# Side-chain replacements in a minibinder against a Fodinibius NIPSNAP domain-containing protein

A surface that mixes aromatic and methionine side chains with charged ones poses a chemical problem: a binder must shield the nonpolar groups from water while leaving the charges solvated or paired. The site examined here, on a NIPSNAP domain-containing protein from Fodinibius, was such a surface, and its partner was a helical minibinder of 63 residues.

Target sequence: MRSLYAALICVCVLLSYTGDAFAQEMEAKKMEGHTWHELVMVKFEAGMADSAMKIIDNHFMKAGMEMESDMPAPQIMRLRSGEWDLMMVWTMDSIEDMNWEMSPEDIKWWEQMVEQEGSEEKAIKLMRTFDDMISNSTSYLATSKQQTPSETMGDNRQQ

Starting binder sequence: MEPPTARHALLDRVRRAVDDGDEDAIDRLTLQDLLAARIFAFKSNKTISNDLFDLAYDRLKAR

In silico complex, binder last:
């Protein structure tokens, strides 16, 4: 009986001295295991949506398909309800991928656009023609959780 | 809200120069600055005046 009480008292005292487990719950933490997205919503001028989609498909996406890049192509979705006509989703592994004034992918895409359209001036005019079809736009920055977290844990556990 | 990045900062600088018609600010830009900002505005559908952009482009190309 008495040795059991002494053991319980010792456990309570030890828990009191491990106060860092209860008082130190804050630590600096980077966001990991997430993919970044820019969601771009577009409303076209009345009657322009079909023409605008043809320019996207036949010119902008065609140049994107011809360039060599490890970056995913944007997802292009024609919206069928609500106030917006189009959503484009740009996907990046890191927010740092937006920290280029002119990225390697931008250079490759622009070179393909210039070759495809025949001159830089024609490529610029095509971009202007497309922009003139837009009545409104907005964008959002978003994240999603990556879908294979167990791979990371396996590597850190010495197998 | 979007975090500040190099391409956001470049687009803001180009947009201010172009949309205000500030010829001194435009003359401090390069053709690559204009193209980079134009491509980013296109990819993110951010606003830049197309007529004023074309004037700035023609100005820098002619010098």
């Amino acid at each position: 009986m008495r040795s059991l009480y002494a053991a319980l008292i010792c456990v309570c005292v030890l828990l009191s001295y491990t106060g860092d487990a209860f008082a130190q719950e804050m630590e600096a933490k980077k966001m990991e295991g997430h993919t970044w997205h820019e969601l771009v919503m577009v409303k076209f001028e009345a009657g322009m949506a079909d023409s605008a989609m043809k320019i996207i498909d036949n010119h902008f996406m065609k140049a994107g398909m011809e360039m060599e890049s490890d970056m995913p192509a944007p997802q292009i979705m024609r919206l069928r309800s609500g106030e917006w006509d189009l959503m484009m989703v740009w996907t990046m592994d890191s927010i740092e991928d937006m920290n280029w004034e002119m990225s390697p992918e931008d250079i490759k895409w622009w070179e393909q656009m210039v070759e495809q359209e025949g001159s830089e001036e024609k490529a610029i005019k095509l971009m202007r023609t497309f922009d003139d079809m837009i009545s409104n736009s907005t964008s959002y920055l978003a994240t999603s959780k990556q879908q294979t977290p167990s791979e990371t844990m396996g590597d850190n556990r010495q197998q | 809200m979007e975090p500040p990045t190099a391409r956001h900062a470049l687009l803001d600088r180009v947009r201010r120069a172009v949309d205000d018609g500030d010829e001194d600010a435009i003359d401090r830009l390069t053709l690559q600055d204009l193209l980079a900002a134009r491509i980013f505005a296109f990819k993110s559908n951010k606003t830049i005046s197309n007529d004023l952009f074309d004037l700035a482009y023609d100005r820098l190309k002619a010098r």

All structures and binding effects described here were predicted by computation, and none was measured in a laboratory. In each trial, a script made one or two replacements in the template, meaning the best binder so far, and the variant was compared with that template.

## Arginine in place of Ile39, leucine in place of Asn45

In the starting binder, Ile39 of helix 3 lay against target Met102, Asp106, Trp109 and Trp110. The loop residue Asn45 touched target Val40 and made a backbone hydrogen bond to Ser137. Together, the replacements were predicted to hurt binding. The variant could not be placed reliably on the target. A charge among the tryptophans may have been costly, but the two effects were not separated.

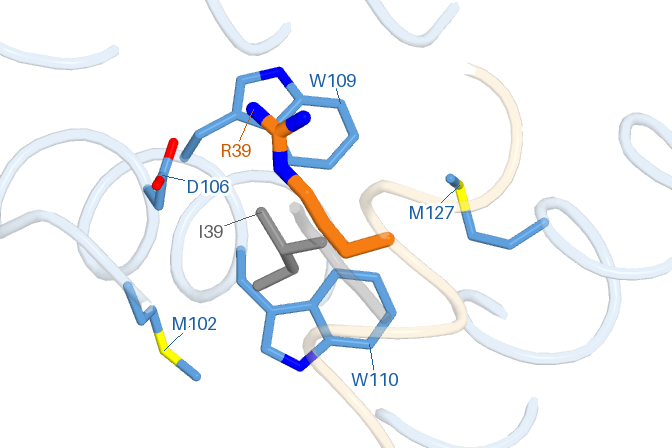
Arginine (orange) in place of binder Ile39 (gray), with target Met102, Asp106, Trp109, Trp110 and Met127 (blue). Throughout, dashed lines are the polar contacts of just the one model drawn; the text counts only contacts that most of the models share.

## Threonine in place of Asp54

Asp54, on binder helix 4, formed a salt bridge with target Arg128. Here threonine lowered predicted binding. No dependable model of the complex emerged, although a neutral side chain could not have preserved the ion pair, which plausibly explained the loss.

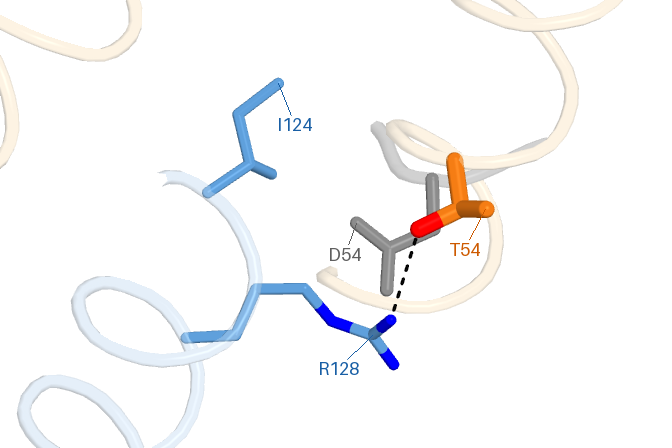
Threonine in place of binder Asp54, with target Ile124 and Arg128.

## Leucine in place of Phe42

Phe42, on binder helix 3, sat among target Phe60, Trp109, Met127 and Phe130. Next to the template, the leucine variant was predicted to bind about equally well, and it was not adopted. Leucine reached the same residues, suggesting that an aliphatic group could stand in for the ring in this hydrophobic pocket.

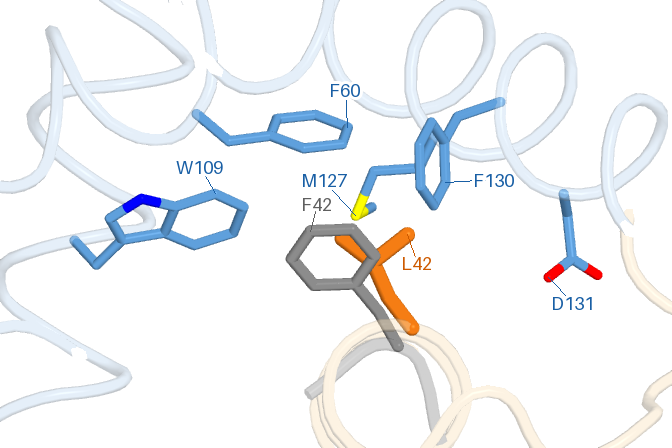
Leucine in place of binder Phe42, with target Phe60, Trp109, Met127, Phe130 and Asp131.

## Serine in place of Arg7

Arg7, on binder helix 1, hydrogen-bonded to the backbone of target Met98 and Trp100 and paired with Asp106. Carrying serine, the binder was expected to attach more firmly, and this variant became the template.

Ser7 bonded to the backbone of target Trp100 through both its hydroxyl and its own backbone. The small residue may have let the helix settle against the target loop, outweighing the lost salt bridge. Elsewhere, binder Ser44 and Asn50 gained hydrogen bonds to target Glu38 and Asp131, respectively, while binder Arg38 lost its contacts with target Met127 and Asp131.

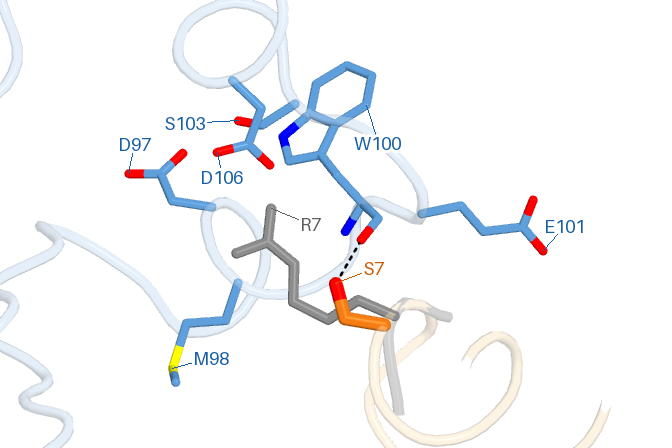
Serine in place of binder Arg7, with target Asp97, Met98, Trp100, Glu101, Ser103 and Asp106.

## Glutamate in place of Lys43, aspartate in place of Asn50

Lys43, on binder helix 3, rested on target Trp90, made a backbone hydrogen bond to it and paired with Asp106. Binder Asn50, on helix 4, touched target Arg128 and bonded to Asp131. Computed affinity decreased sharply relative to the template, and the bound arrangement was uncertain. Each replacement put a carboxylate where the old side chain had engaged a target aspartate, so repulsion at either position was plausible.

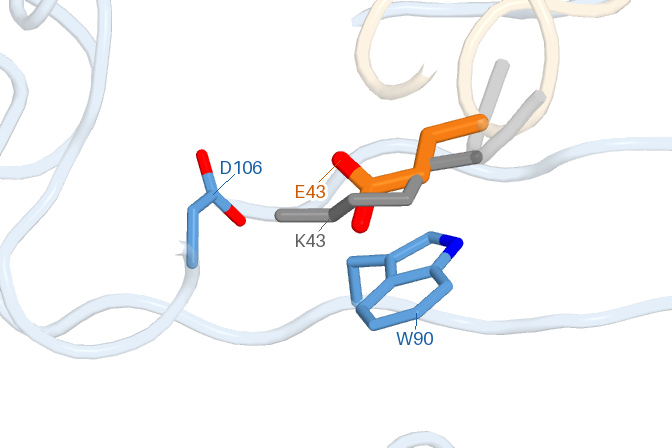
Glutamate in place of binder Lys43, overlaid on the template's pose, with target Trp90 and Asp106.

## Valine in place of Ser44, glutamate in place of Asp51

Ser44, on binder helix 3, hydrogen-bonded to target Glu38, while Asp51 on helix 4 paired with target Arg128. After these replacements, the binder was predicted to bind far more loosely. Val44 touched target Glu38 and Val40 but had no hydroxyl to offer, and Glu51 found no lasting partner. The loss of either polar interaction could have contributed.

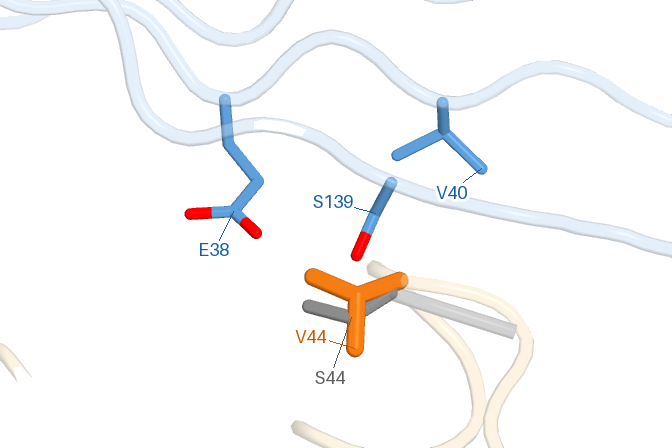
Valine in place of binder Ser44, with target Glu38, Val40 and Ser139.

## Aspartate in place of Ala6, lysine in place of Tyr57

Ala6, on binder helix 1, nestled against target Asn99, Trp100 and Glu101, with a backbone hydrogen bond to Asn99. Binder Tyr57, on helix 4, contacted target Ile124 and hydrogen-bonded to Glu120. The pair of replacements severely hurt predicted binding and left no trustworthy geometry. Aspartate may have been repelled by target Glu101, or lysine may have been a poor substitute for the ring against Ile124.

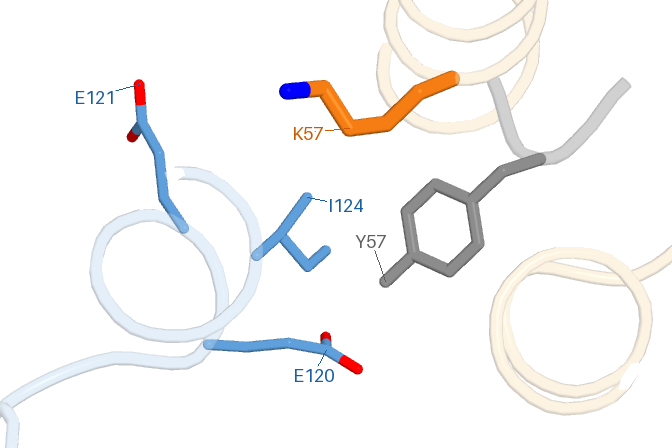
Lysine in place of binder Tyr57, with target Glu120, Glu121 and Ile124.

## Asparagine in place of both Ala6 and Leu10

On binder helix 1, Ala6 adjoined the target loop from Asn99 to Glu101, and Leu10 leaned on target Glu101. Here the two asparagines greatly lowered modelled binding. The binder's position was unresolved, but polar amides would probably have been harder to bury against the loop than the original hydrocarbon groups.

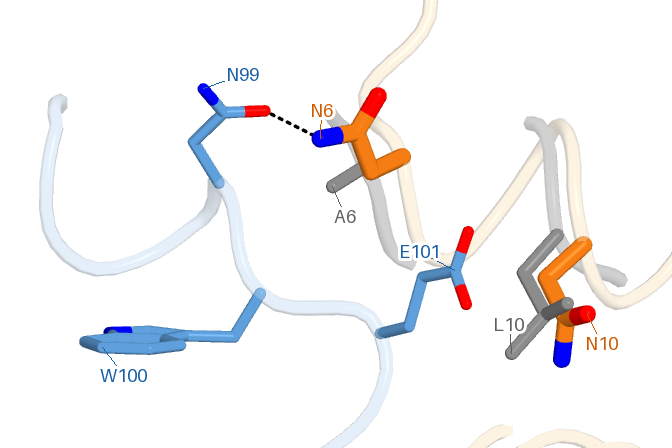
Asparagines in place of binder Ala6 and Leu10, with target Asn99, Trp100 and Glu101.

## Tyrosine in place of Phe42, glycine in place of Asn45

Binder Phe42 occupied the aromatic pocket, while Asn45 in the following loop touched target Val40 and Ser137. Next to the template, this variant was predicted to bind better, and both replacements were carried forward.

Tyr42 kept the pocket contacts and added target Trp90. Gly45 gave up target Val40 but retained the backbone hydrogen bond to Ser137. Helix 1 also changed partners, with binder Ala6 bonding to target Met98 instead of Asn99. A fuller pocket or a more accommodating turn could have helped, and neither replacement could be credited alone.

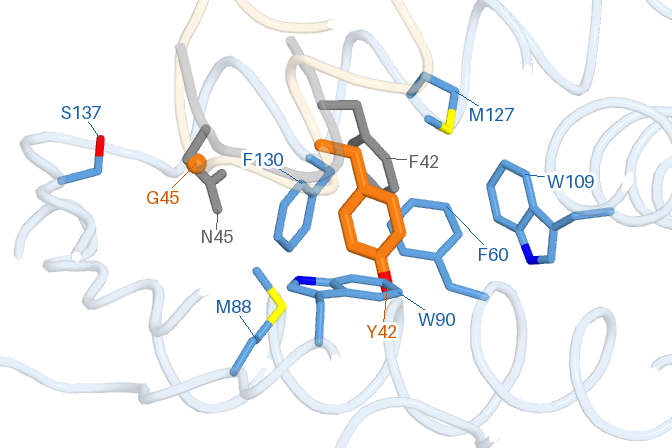
Tyrosine and glycine in place of binder Phe42 and Asn45, with target Phe60, Met88, Trp90, Trp109, Met127, Phe130 and Ser137.

## Arginine in place of Ile39

In the new template, binder Ile39 was seated against target Met102, Trp109 and Trp110. Carrying arginine as its only replacement, the binder was expected to attach far less firmly. No credible complex was obtained. The likely cost lay in forcing a long, charged side chain into largely nonpolar surroundings.

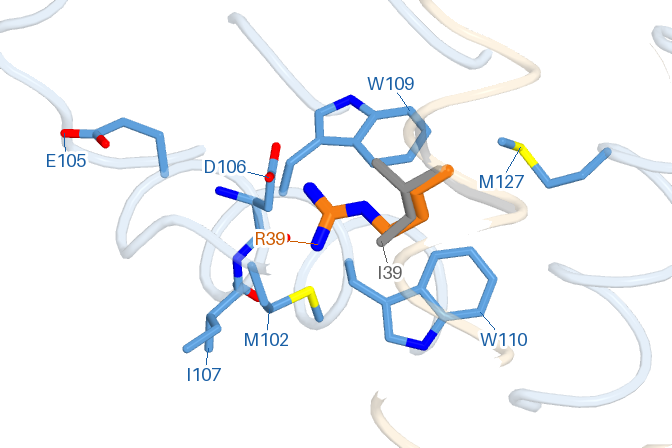
Arginine in place of binder Ile39, overlaid on the template's pose, with target Met102, Glu105, Asp106, Ile107, Trp109, Trp110 and Met127.

## Tryptophan in place of Arg38, histidine in place of Lys61

In this template, Arg38 on binder helix 3 touched target Met127 and paired with Asp131, while binder Lys61 on helix 4 paired with target Glu121. Predicted affinity decreased relative to the template. Trp38 lay against target Ile124, and His61 only grazed target Glu121. Both salt bridges had gone, but their loss could not be distinguished from a possible poor fit of the rigid indole.

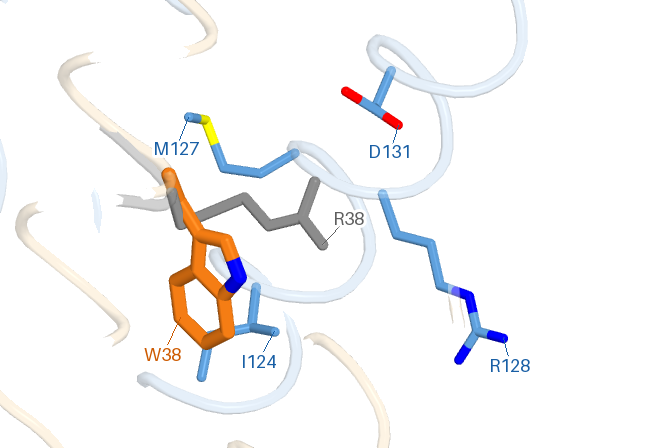
Tryptophan in place of binder Arg38, with target Ile124, Met127, Arg128 and Asp131.

## Phenylalanine in place of Ile39, glutamate in place of Tyr42

Binder Ile39 and Tyr42, a helical turn apart, covered the target's aromatic cluster and shared Trp109. After both were replaced, the binder was predicted to bind much more loosely, with no well-defined placement. Phenylalanine may have crowded the tryptophans, and glutamate would probably have lost hydration in the pocket without compensation.

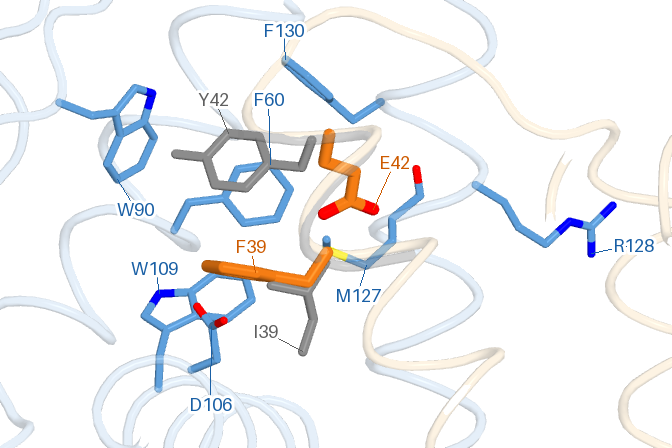
Phenylalanine and glutamate in place of binder Ile39 and Tyr42, overlaid on the template's pose, with target Phe60, Trp90, Asp106, Trp109, Met127, Arg128 and Phe130.

## Glutamate in place of Ala6, tyrosine in place of Arg38

Binder Ala6 touched target Asn99 and Trp100 and bonded to the Met98 backbone, while binder Arg38 engaged target Met127 and Asp131. These replacements badly hurt computed binding. Glu6 contacted target Asn99 but brought its negative charge close to Glu101. Tyr38 stayed against target Met127 and bonded to the Arg128 backbone. Repulsion at position 6 was a plausible cause, though the ring at 38 may also have contributed.

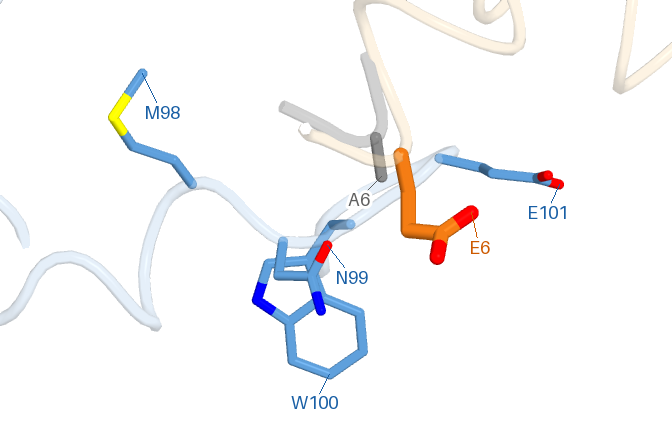
Glutamate in place of binder Ala6, with target Met98, Asn99, Trp100 and Glu101.

## Leucine in place of Ile39

Binder Ile39 met target Met102, Trp109 and Trp110 with a side chain branched at the beta carbon. Here its isomer leucine lowered predicted binding by a large margin. Leu39 kept those partners and added target Asp106, so its own contacts did not explain the result. Binder Leu35, however, lost target Glu120 and Ile124, hinting that the altered branching disturbed the seating of helix 3.

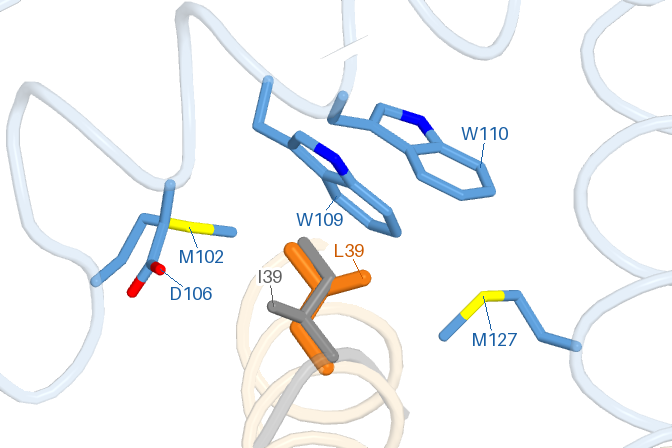
Leucine in place of binder Ile39, with target Met102, Asp106, Trp109, Trp110 and Met127.

## Phenylalanine in place of Arg13, threonine in place of Ala36

Arg13, on binder helix 1, formed a salt bridge with target Glu101, and Ala36 on helix 3 touched target Met102. Next to the template, the variant was predicted to bind far worse. Phe13 made no persistent contact, whereas Thr36 still met the methionine. The lost ion pair may have mattered, as may the greater bulk and lower helix propensity of threonine.

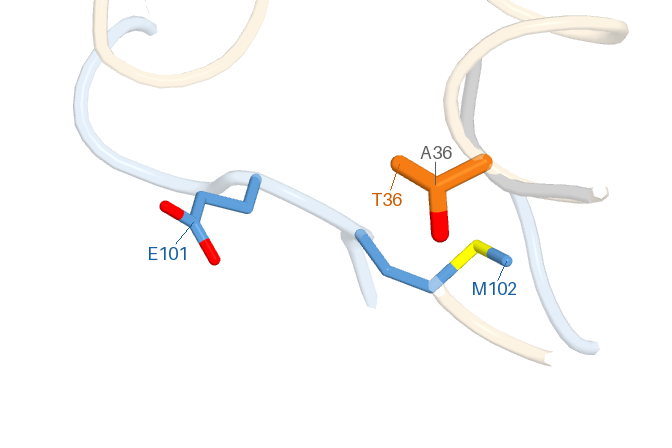
Threonine in place of binder Ala36, with target Glu101 and Met102.

## Phenylalanine in place of Gln32

Gln32, on binder helix 3, rested against target Met102. Carrying phenylalanine, the binder was expected to attach less firmly. The ring touched the same methionine and found no further partner, while binder Ala6 lost its backbone bond to target Met98. The local contacts offered no clear explanation.

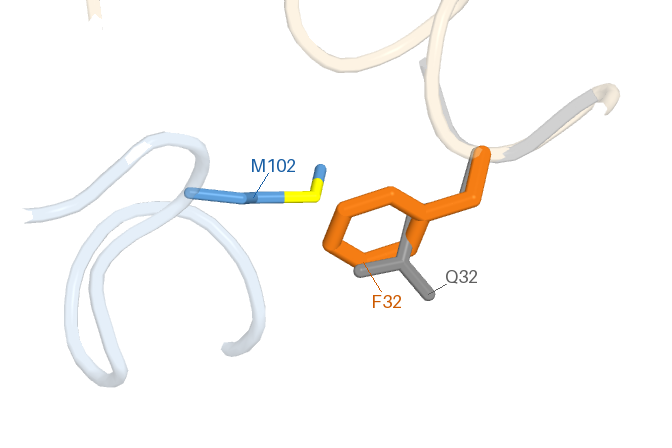
Phenylalanine in place of binder Gln32, with target Met102.

## Methionine in place of Arg38

Binder Arg38 lay along target Met127 and formed a salt bridge with Asp131. With methionine, computed affinity increased relative to the template, and the replacement was kept. Met38 contacted target Ile124, binder Phe53 gained target Met127 and Arg128, and binder Asn50 hydrogen-bonded to that arginine.

A flexible nonpolar chain may have let helix 4 settle well enough to outweigh the lost salt bridge. The Trp38 variant had shown similar packing, so its poorer result may have reflected the larger ring or the accompanying replacement of Lys61.

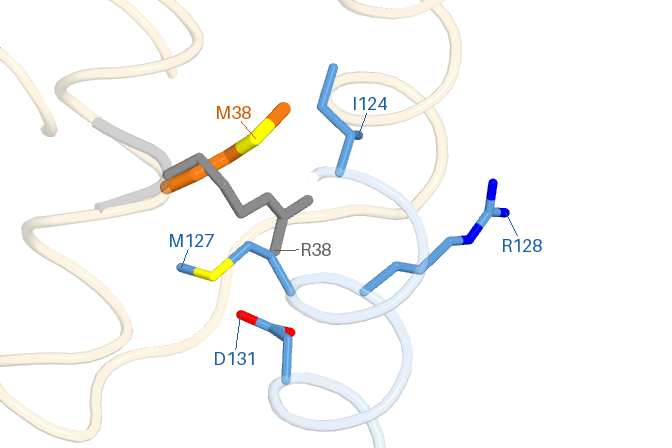
Methionine in place of binder Arg38, with target Ile124, Met127, Arg128 and Asp131.

## The resulting design and the preferences of the site

The best design overall carried Ser7, Met38, Tyr42 and Gly45. It was predicted to bind far better than the starting binder, and its interface was modelled with confidence.

Final binder sequence: MEPPTASHALLDRVRRAVDDGDEDAIDRLTLQDLLAAMIFAYKSGKTISNDLFDLAYDRLKAR

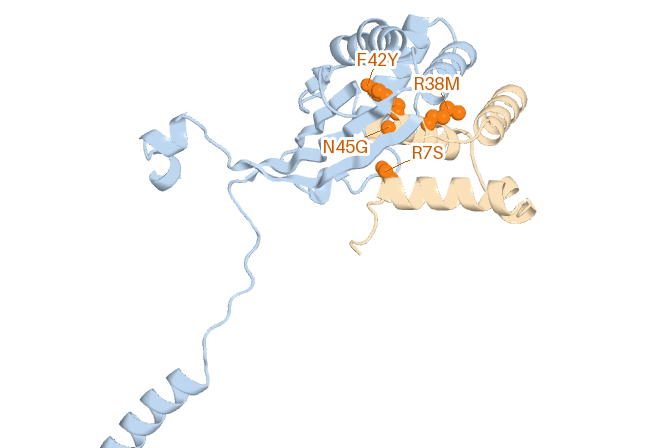
The whole final complex, with the target pale blue, the binder pale orange and side chains differing from the start as orange spheres.

The predictions favored a largely nonpolar core on binder helix 3. Position 39 preferred isoleucine against target Met102, Trp109 and Trp110, and even leucine was a poor substitute. Position 42 accepted leucine or phenylalanine, while tyrosine did best when accompanied by glycine at 45. At position 38, methionine was preferred to arginine.

Around this core, they favored serine at binder position 7, bonded to the target Trp100 backbone, and aspartate at 54, paired with target Arg128. Double replacements gave less direct support for retaining the small Ala6 and Ala36, the packing residues Leu10 and Tyr57, and the charged Arg13, Lys43 and Asp51 opposite target Glu101, Asp106 and Arg128. On the whole, the predictions favored binders that kept charge out of the aromatic cluster, added no carboxylates beside the target's acidic residues and avoided new aromatic rings at positions 32, 38 and 39.